Client: Which surface does my nanobody cover on its target, a bacterial large polyvalent protein associated domain-containing protein?

Target: MSADGKKKYKIRHAAQQVAQRVKEDYPQVKTEIDFETIEAGEDAYVWITVDTPDLIDDVRAAACNYAGDFWEAEDIFIVPRMR

Starting nanobody: QVQLVESGGGLVQAGGSLRLSCAASGFTTKYYIIYWYRQAPGKEREWVAAISGDGGLTRYADSVKGRFTISRDNAKNTVYLQMNSLKPEDTAVYYCNVLYFPPGSPDETYWGQGTQVTVSA

The two are predicted to dock like this:
Amino acid sequence: MSADGKKKYKIRHAAQQVAQRVKEDYPQVKTEIDFETIEAGEDAYVWITVDTPDLIDDVRAAACNYAGDFWEAEDIFIVPRMR
Amino acid sequence: QVQLVESGGGLVQAGGSLRLSCAASGFTTKYYIIYWYRQAPGKEREWVAAISGDGGLTRYADSVKGRFTISRDNAKNTVYLQMNSLKPEDTAVYYCNVLYFPPGSPDETYWGQGTQVTVSA
């Protein structure tokens, strides 16, 4: 696997982990991983749909913590997006 | 309600330095990401740098690594782009952009008006 292929795999894995951990904490949310609409500086969006507005802030905080771990540890820039 | 105002652009000789400022107002939380982008005449807008709202995490485009530093002053709600070792190819309008995460609401995006940087040979 090429160096570019290893980076893409790591990015996909990080986005999947962020989405999975959020759904483990909040099983009612829907997640979608997006590599298509990102700007050049981000590696992926994780779109999170929360039907209960009261939970948006808690879900955002959890998602940002998980994504921040990948940014800090591996320089992988996953951005949780709430909708 | 959210406003971004860039300043600090100007004319500088190659090898010189400039510091850009992005003054931000209207945020009710510190949950946001601020980006610098630039656009040269006849080219697509290109991302330059990003900083998290708490200032702890930064990222740079390869073309500026080691020369540019993004930082913020929490007390002034201002983000800076320190540009050193400037080259003529750094000539562009520089924009700050924010991805803002308001309490209880979906994400919002805002752009500043831009500030011109011109680097002469």

Consultant: It covers a helical face, the neighbouring strand and an acidic loop. Every structure and outcome here is a computed prediction, not a measurement. Numbering runs sequentially along each chain, without an antibody scheme, and mutated residues always belong to the binder. Each step starts from the best design so far, the reference, and is compared with it.

Client: Ser52 in CDR2 rests against target Trp71. Assess whether S52N damages binding.

Consultant: It doesn't; predicted binding is stable. Asparagine keeps that contact and apparently adds nothing, so the reference stays.

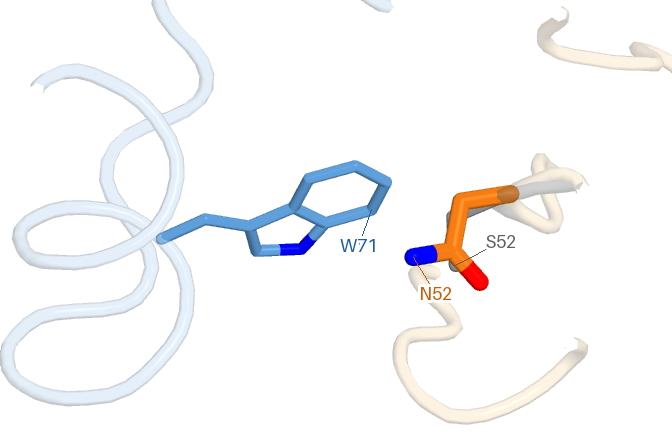
S52N beside target Trp71, with the old side chain gray, the new one orange and target residues blue. These views use one predicted model apiece and draw its polar contacts as dashes; the description keeps to bonds found in a majority of the models.

Client: CDR2's Arg59 forms salt bridges with target Asp43 and Asp75, and the backbone of CDR3's Ser105 hydrogen-bonds to target Arg60. Are R59L and S105V tolerated together?

Consultant: No, predicted affinity falls sharply, and no reliable pose emerges. Removing a positive charge from between two acids is a plausible cause, though neither mutation is isolated.

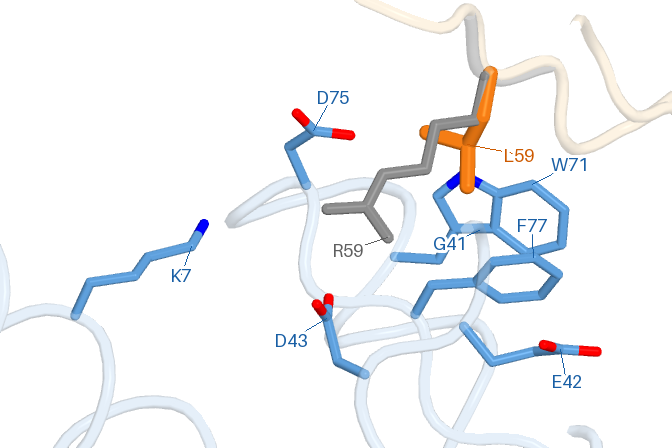
R59L laid onto the earlier pose, near target Asp43, Asp75 and Phe77.

Client: Pro106 in CDR3 grazes target Arg60, Met82 and Arg83. Is P106S bad news?

Consultant: No, it's good news for predicted binding, and becomes the reference. Serine only brushes Met82 and Arg83. Binder Tyr31 gains contact with target Arg60, while binder Asp107 loses its salt bridge there. Replacing rigid proline may let the loop settle differently.

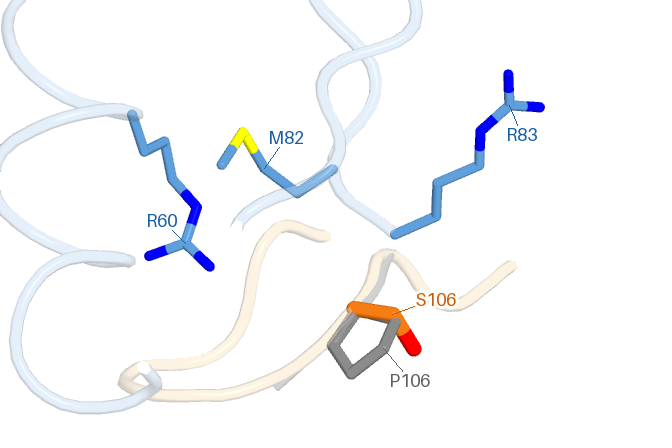
P106S near target Arg60, Met82 and Arg83.

Client: CDR1's Tyr35 hydrogen-bonds to target Glu42 and touches Ala40 and Phe77; CDR2's Leu57 meets target Trp71 and Glu72; Ser106 makes little contact. Which way does affinity move with Y35N, L57F and S106Y?

Consultant: Steeply downward, in the prediction. Tyr106 gains a hydrogen bond to target Val50's backbone and Phe57 meets Trp71 and Phe77, but Asn35 keeps only Ala40. Losing tyrosine's reach at 35 may contribute.

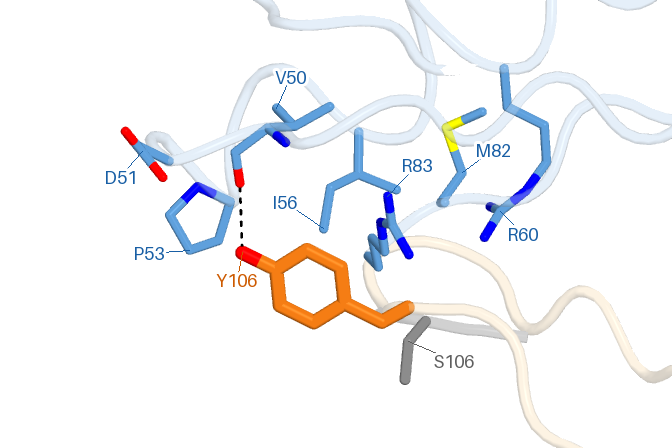
S106Y near target Val50, Ile56, Met82 and Arg83.

Client: CDR1's Tyr31 touches target Arg60 and Cys64, CDR2's Gly55 has no steady partner, and Ser106 remains peripheral. Is Y31F with G55R and S106G a gain-of-binding variant?

Consultant: Yes, the predicted gain is large, and all three carry forward. Arg55 forms salt bridges with target Asp69 and Glu72 and hydrogen bonds with Asn65 and Gly68. Phe31 has no steady contact and Gly106 hardly any, so arginine meeting the acidic helix is the likeliest explanation, though it isn't isolated.

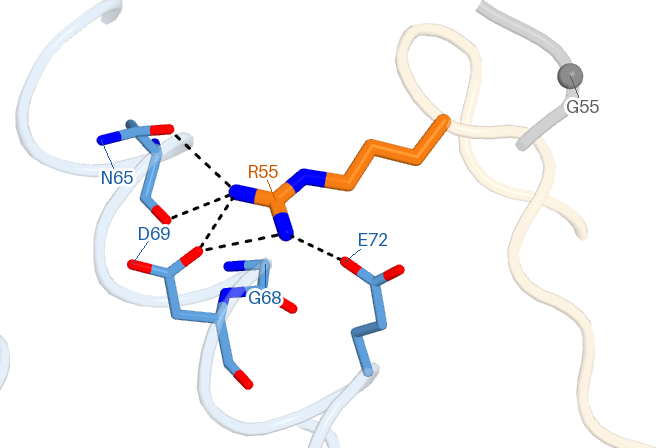
G55R near target Asn65, Gly68, Asp69 and Glu72, with the old binder laid onto the new pose.

Client: CDR2's Ala50 and Ser52 touch target Phe77 and Trp71 respectively; CDR3's Asp107 holds target Arg81 and Met82. Do A50W, S52L and D107E damage binding?

Consultant: They do; modelled binding suffers badly. Trp50 and Leu52 add contacts, and Glu107 keeps the Arg81 salt bridge but loses packing and the backbone-to-backbone hydrogen bond with Met82. The larger side chains may disturb a close fit.

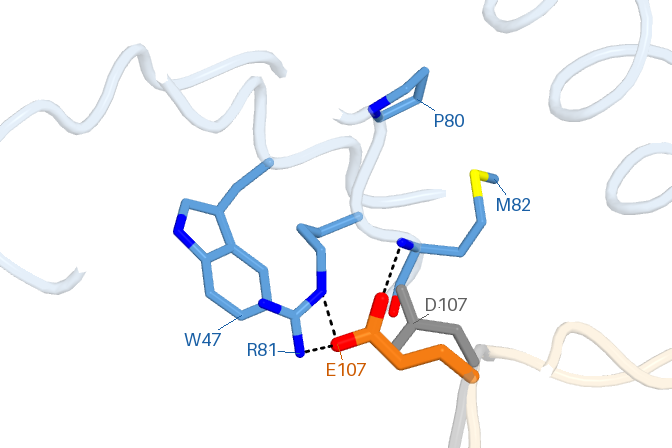
D107E near target Arg81 and Met82.

Client: Leu57 lies against target Trp71 and Glu72. Is L57F tolerated alone?

Consultant: No, predicted affinity drops. The ring trades Glu72 for Gly68, and binder Arg55 loses its packing against target Asp69, suggesting that phenylalanine crowds its neighbour.

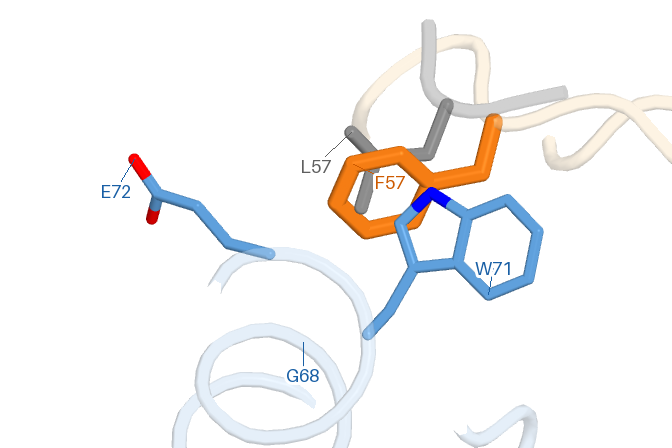
L57F near target Gly68, Trp71 and Glu72.

Client: CDR1's Tyr32 touches target Cys64 and Pro80. Is Y32L, paired with that same L57F, bad news?

Consultant: Yes, very bad news for predicted binding. Phe57 touches target Gly68, Trp71 and Glu72, but Leu32 has no steady partner. The drop exceeds that of L57F alone, suggesting that the tyrosine's packing matters.

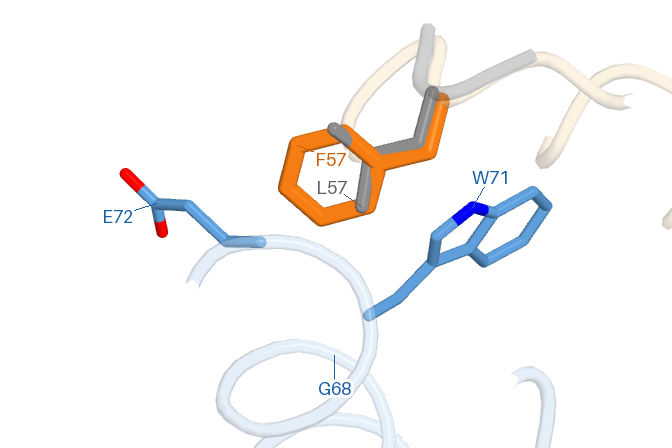
L57F in the double mutant, near target Gly68, Trp71 and Glu72.

Client: Gly104 in CDR3 hydrogen-bonds to target Asp57 through its backbone. Where does affinity move with G104L?

Consultant: Nowhere much, by prediction, so the reference stays. Leucine keeps that bond, which needs no side chain, and its added packing against Asp57 seems to bring little.

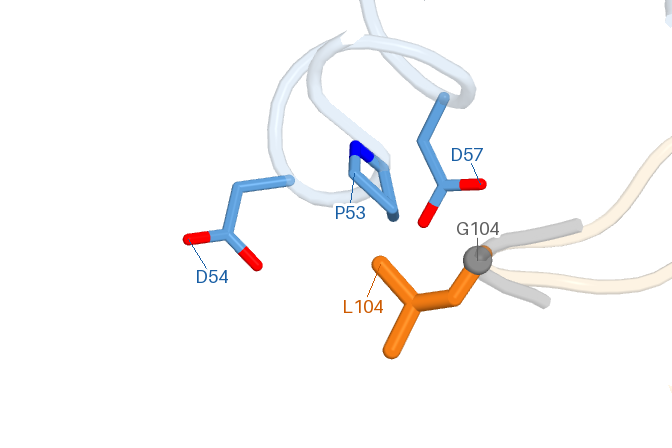
G104L near target Pro53, Asp54 and Asp57.

Client: Tyr32 meets target Cys64 and Pro80; in CDR3, Leu99 lies against target Arg81 and Pro103 skims Asp57 and Arg60. Do Y32N, L99W and P103N gain binding?

Consultant: No, a large loss is predicted. Trp99 retains Arg81, but Asn32 only grazes Arg60 and Asn103 has no steady contact. Binder Gly104 also loses its hydrogen bond. Lost aromatic packing and a looser loop could both contribute.

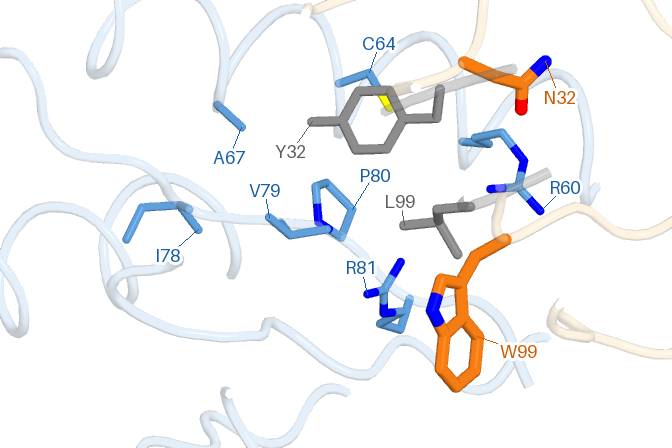
L99W and Y32N near target Arg60, Cys64, Pro80 and Arg81.

Client: Arg55 bonds to target Asn65, Gly68, Asp69 and Glu72, and Leu99 touches target Arg81. Assess whether R55K with L99I damages binding.

Consultant: It does; predicted binding suffers greatly. Ile99 still touches Arg81. Lys55 keeps both salt bridges but loses the hydrogen bonds to Asn65 and Gly68 and the packing. Charge alone probably cannot replace arginine's broad guanidinium group, although isoleucine may share the blame.

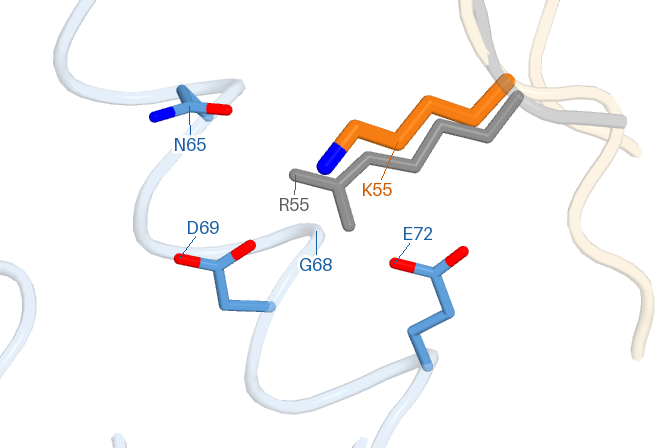
R55K near target Asn65, Gly68, Asp69 and Glu72.

Client: Phe31 lacks a steady partner, and CDR3's Phe101 rests on target Arg60 and Cys64. Are F31Y and F101Y tolerated?

Consultant: Yes, and predicted affinity even improves, making this the reference. Tyr31 meets target Arg60, Ala61 and Cys64. Tyr101 adds packing against target Pro80 and Met82, plus a hydrogen bond to Pro80's backbone. Either new hydroxyl may help seat its ring.

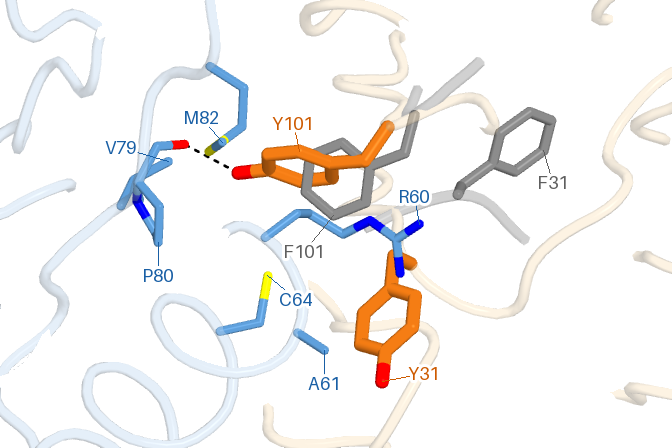
F101Y and F31Y near target Arg60, Ala61, Cys64, Pro80 and Met82.

Client: Tyr35 contacts target Ala40, Glu42 and Phe77, while Ser105 now grazes target Ile56. Are Y35R and S105W bad news?

Consultant: Yes, predicted binding weakens. Trp105 still only grazes Ile56. Arg35 forms a salt bridge with Glu42 but loses the packing, so this site seems to prefer a ring to a charge.

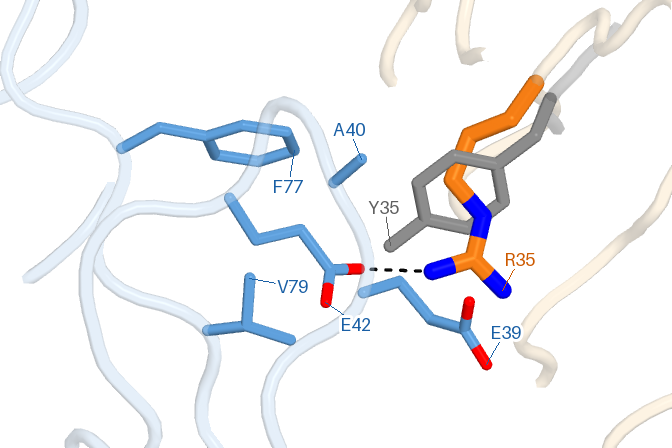
Y35R near target Ala40, Glu42 and Phe77.

Client: Tyr31 covers target Arg60, Ala61 and Cys64; Gly106 skims target Ile56, Met82 and Arg83. Which way does affinity go with Y31R and G106W?

Consultant: Far downward, as modelled. Trp106 presses against all three of its neighbours, but Arg31 has no steady contact, perhaps because target Arg60 repels it.

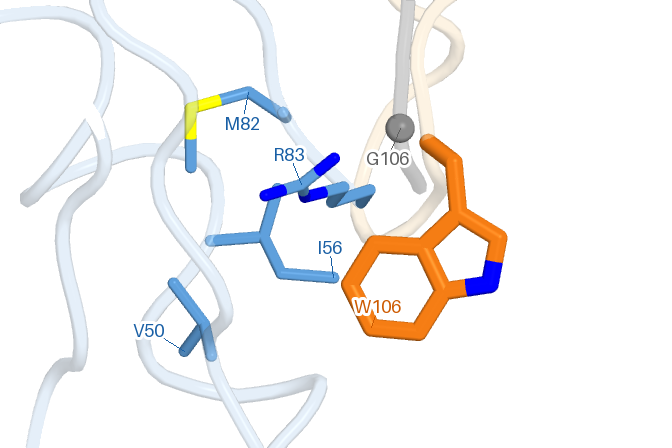
G106W near target Ile56, Met82 and Arg83.

Client: Pro103 brushes target Asp57 and Arg60, and Gly104's backbone bonds to Asp57. Should P103I with G104H count as a gain?

Consultant: No, it is expected to lose much of its binding. His104 keeps the bond and reaches target Pro53 and Asp54, while Ile103 grazes Asp57. However, binder Tyr31 loses its helix contacts, possibly because a reshaped CDR3 displaces it.

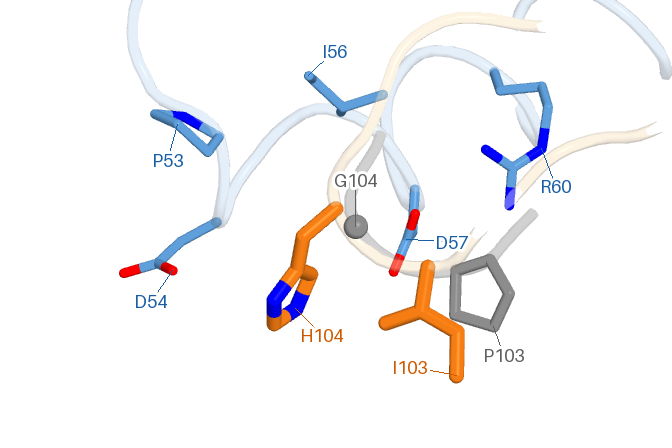
G104H and P103I near target Pro53, Asp54, Asp57 and Arg60.

Client: Ser105 makes only glancing contact with target Ile56. Does S105D damage binding?

Consultant: It doesn't; computed binding is stable, and the reference stays. Aspartate is just as peripheral, which probably explains the tolerance.

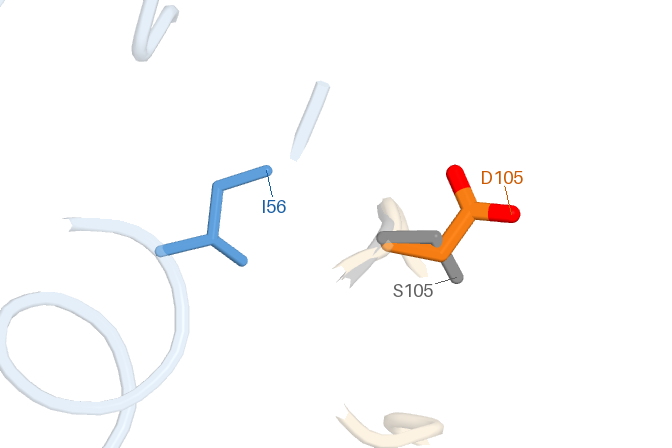
S105D beside target Ile56.

Client: Ser52 touches target Trp71, Arg59 bridges target Asp43 and Asp75, and CDR3's Pro102 skims target Asp57 and Arg60. Are S52W, R59N and P102N tolerated?

Consultant: No, predicted affinity falls steeply, and the pose shifts. Trp52 extends to target Cys64 and Asn65, Asn59 touches only Trp71, and Asn102 disengages. Losing the salt bridges while adding bulk may unseat the binder.

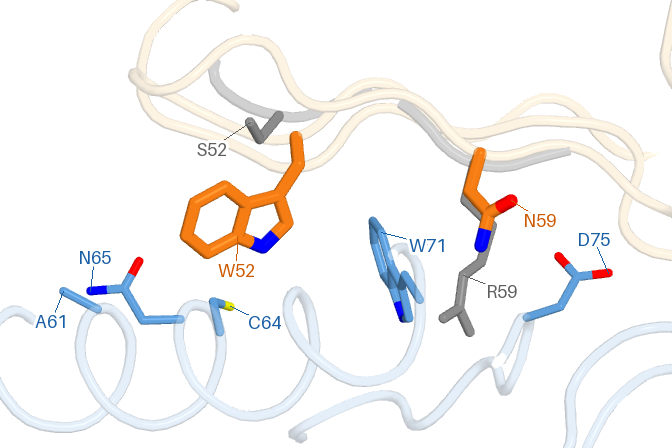
R59N and S52W near target Cys64, Asn65, Trp71 and Asp75, with the old binder laid onto the new pose.

Client: CDR1's Ile33 touches target Phe77 and Val79; Tyr101 spans target Arg60, Cys64, Pro80 and Met82; Ser105 grazes target Ile56. Are I33V, Y101R and S105G bad news?

Consultant: Yes, predicted binding is far weaker. Val33 loses Val79, Gly105 has no steady partner, and Arg101 turns toward Ile56, Met82 and Arg83. Binder Tyr31 also leaves the helix. Disrupted hydrophobic packing is a likely cause.

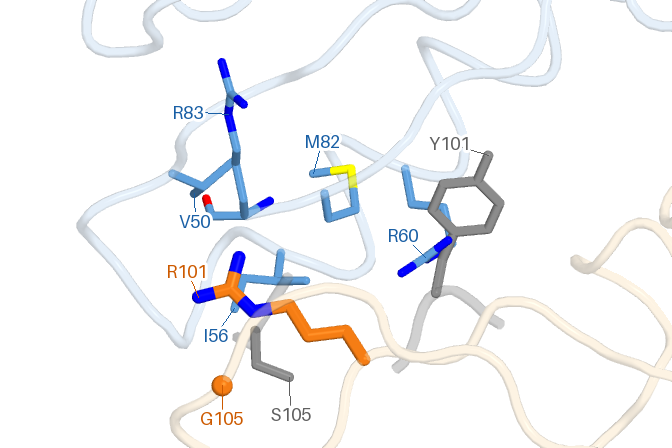
Y101R and S105G near target Ile56, Arg60, Met82 and Arg83, with the old binder laid onto the new pose.

Client: Which design is best overall?

Consultant: The reference from the F31Y and F101Y step, predicted to bind far better than the start. Its net mutations are G55R, F101Y and P106G, since position 31 returns to tyrosine.

Final nanobody: QVQLVESGGGLVQAGGSLRLSCAASGFTTKYYIIYWYRQAPGKEREWVAAISGDRGLTRYADSVKGRFTISRDNAKNTVYLQMNSLKPEDTAVYYCNVLYYPPGSGDETYWGQGTQVTVSA

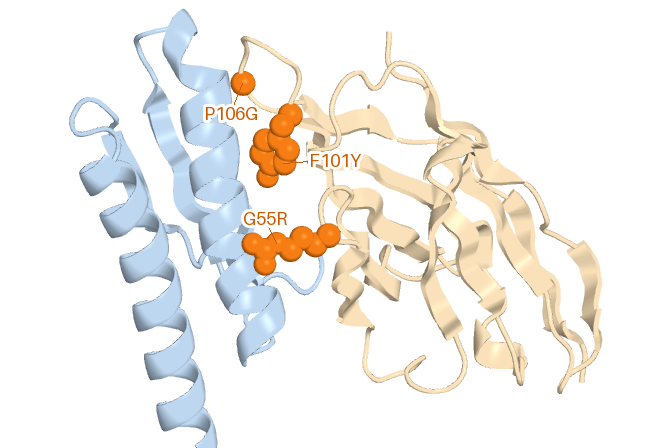
The final complex, with the target pale blue, the binder pale orange and side chains that differ from the start as orange spheres.

Client: What does this target want from a binder?

Consultant: The predictions favor arginines at binder positions 55 and 59, each pairing with two target acids and hydrogen-bonding to backbone. They favor tyrosines at 31, 32 and 101 around the helix and adjoining strand, and at 35 between target Glu42 and Phe77. Binder Ile33, framework Trp47, Leu57 and Leu99 supply packing, while Asp107 holds target Arg81 and Met82. Small residues appear to suit 50, 52 and 106, and there is some latitude at 104 and 105.

They disfavor phenylalanine at 57, replacing those tyrosines with short or positive side chains, and adding bulk at the expense of established contacts. Most of these preferences come from combined mutations, so each position's share remains an inference.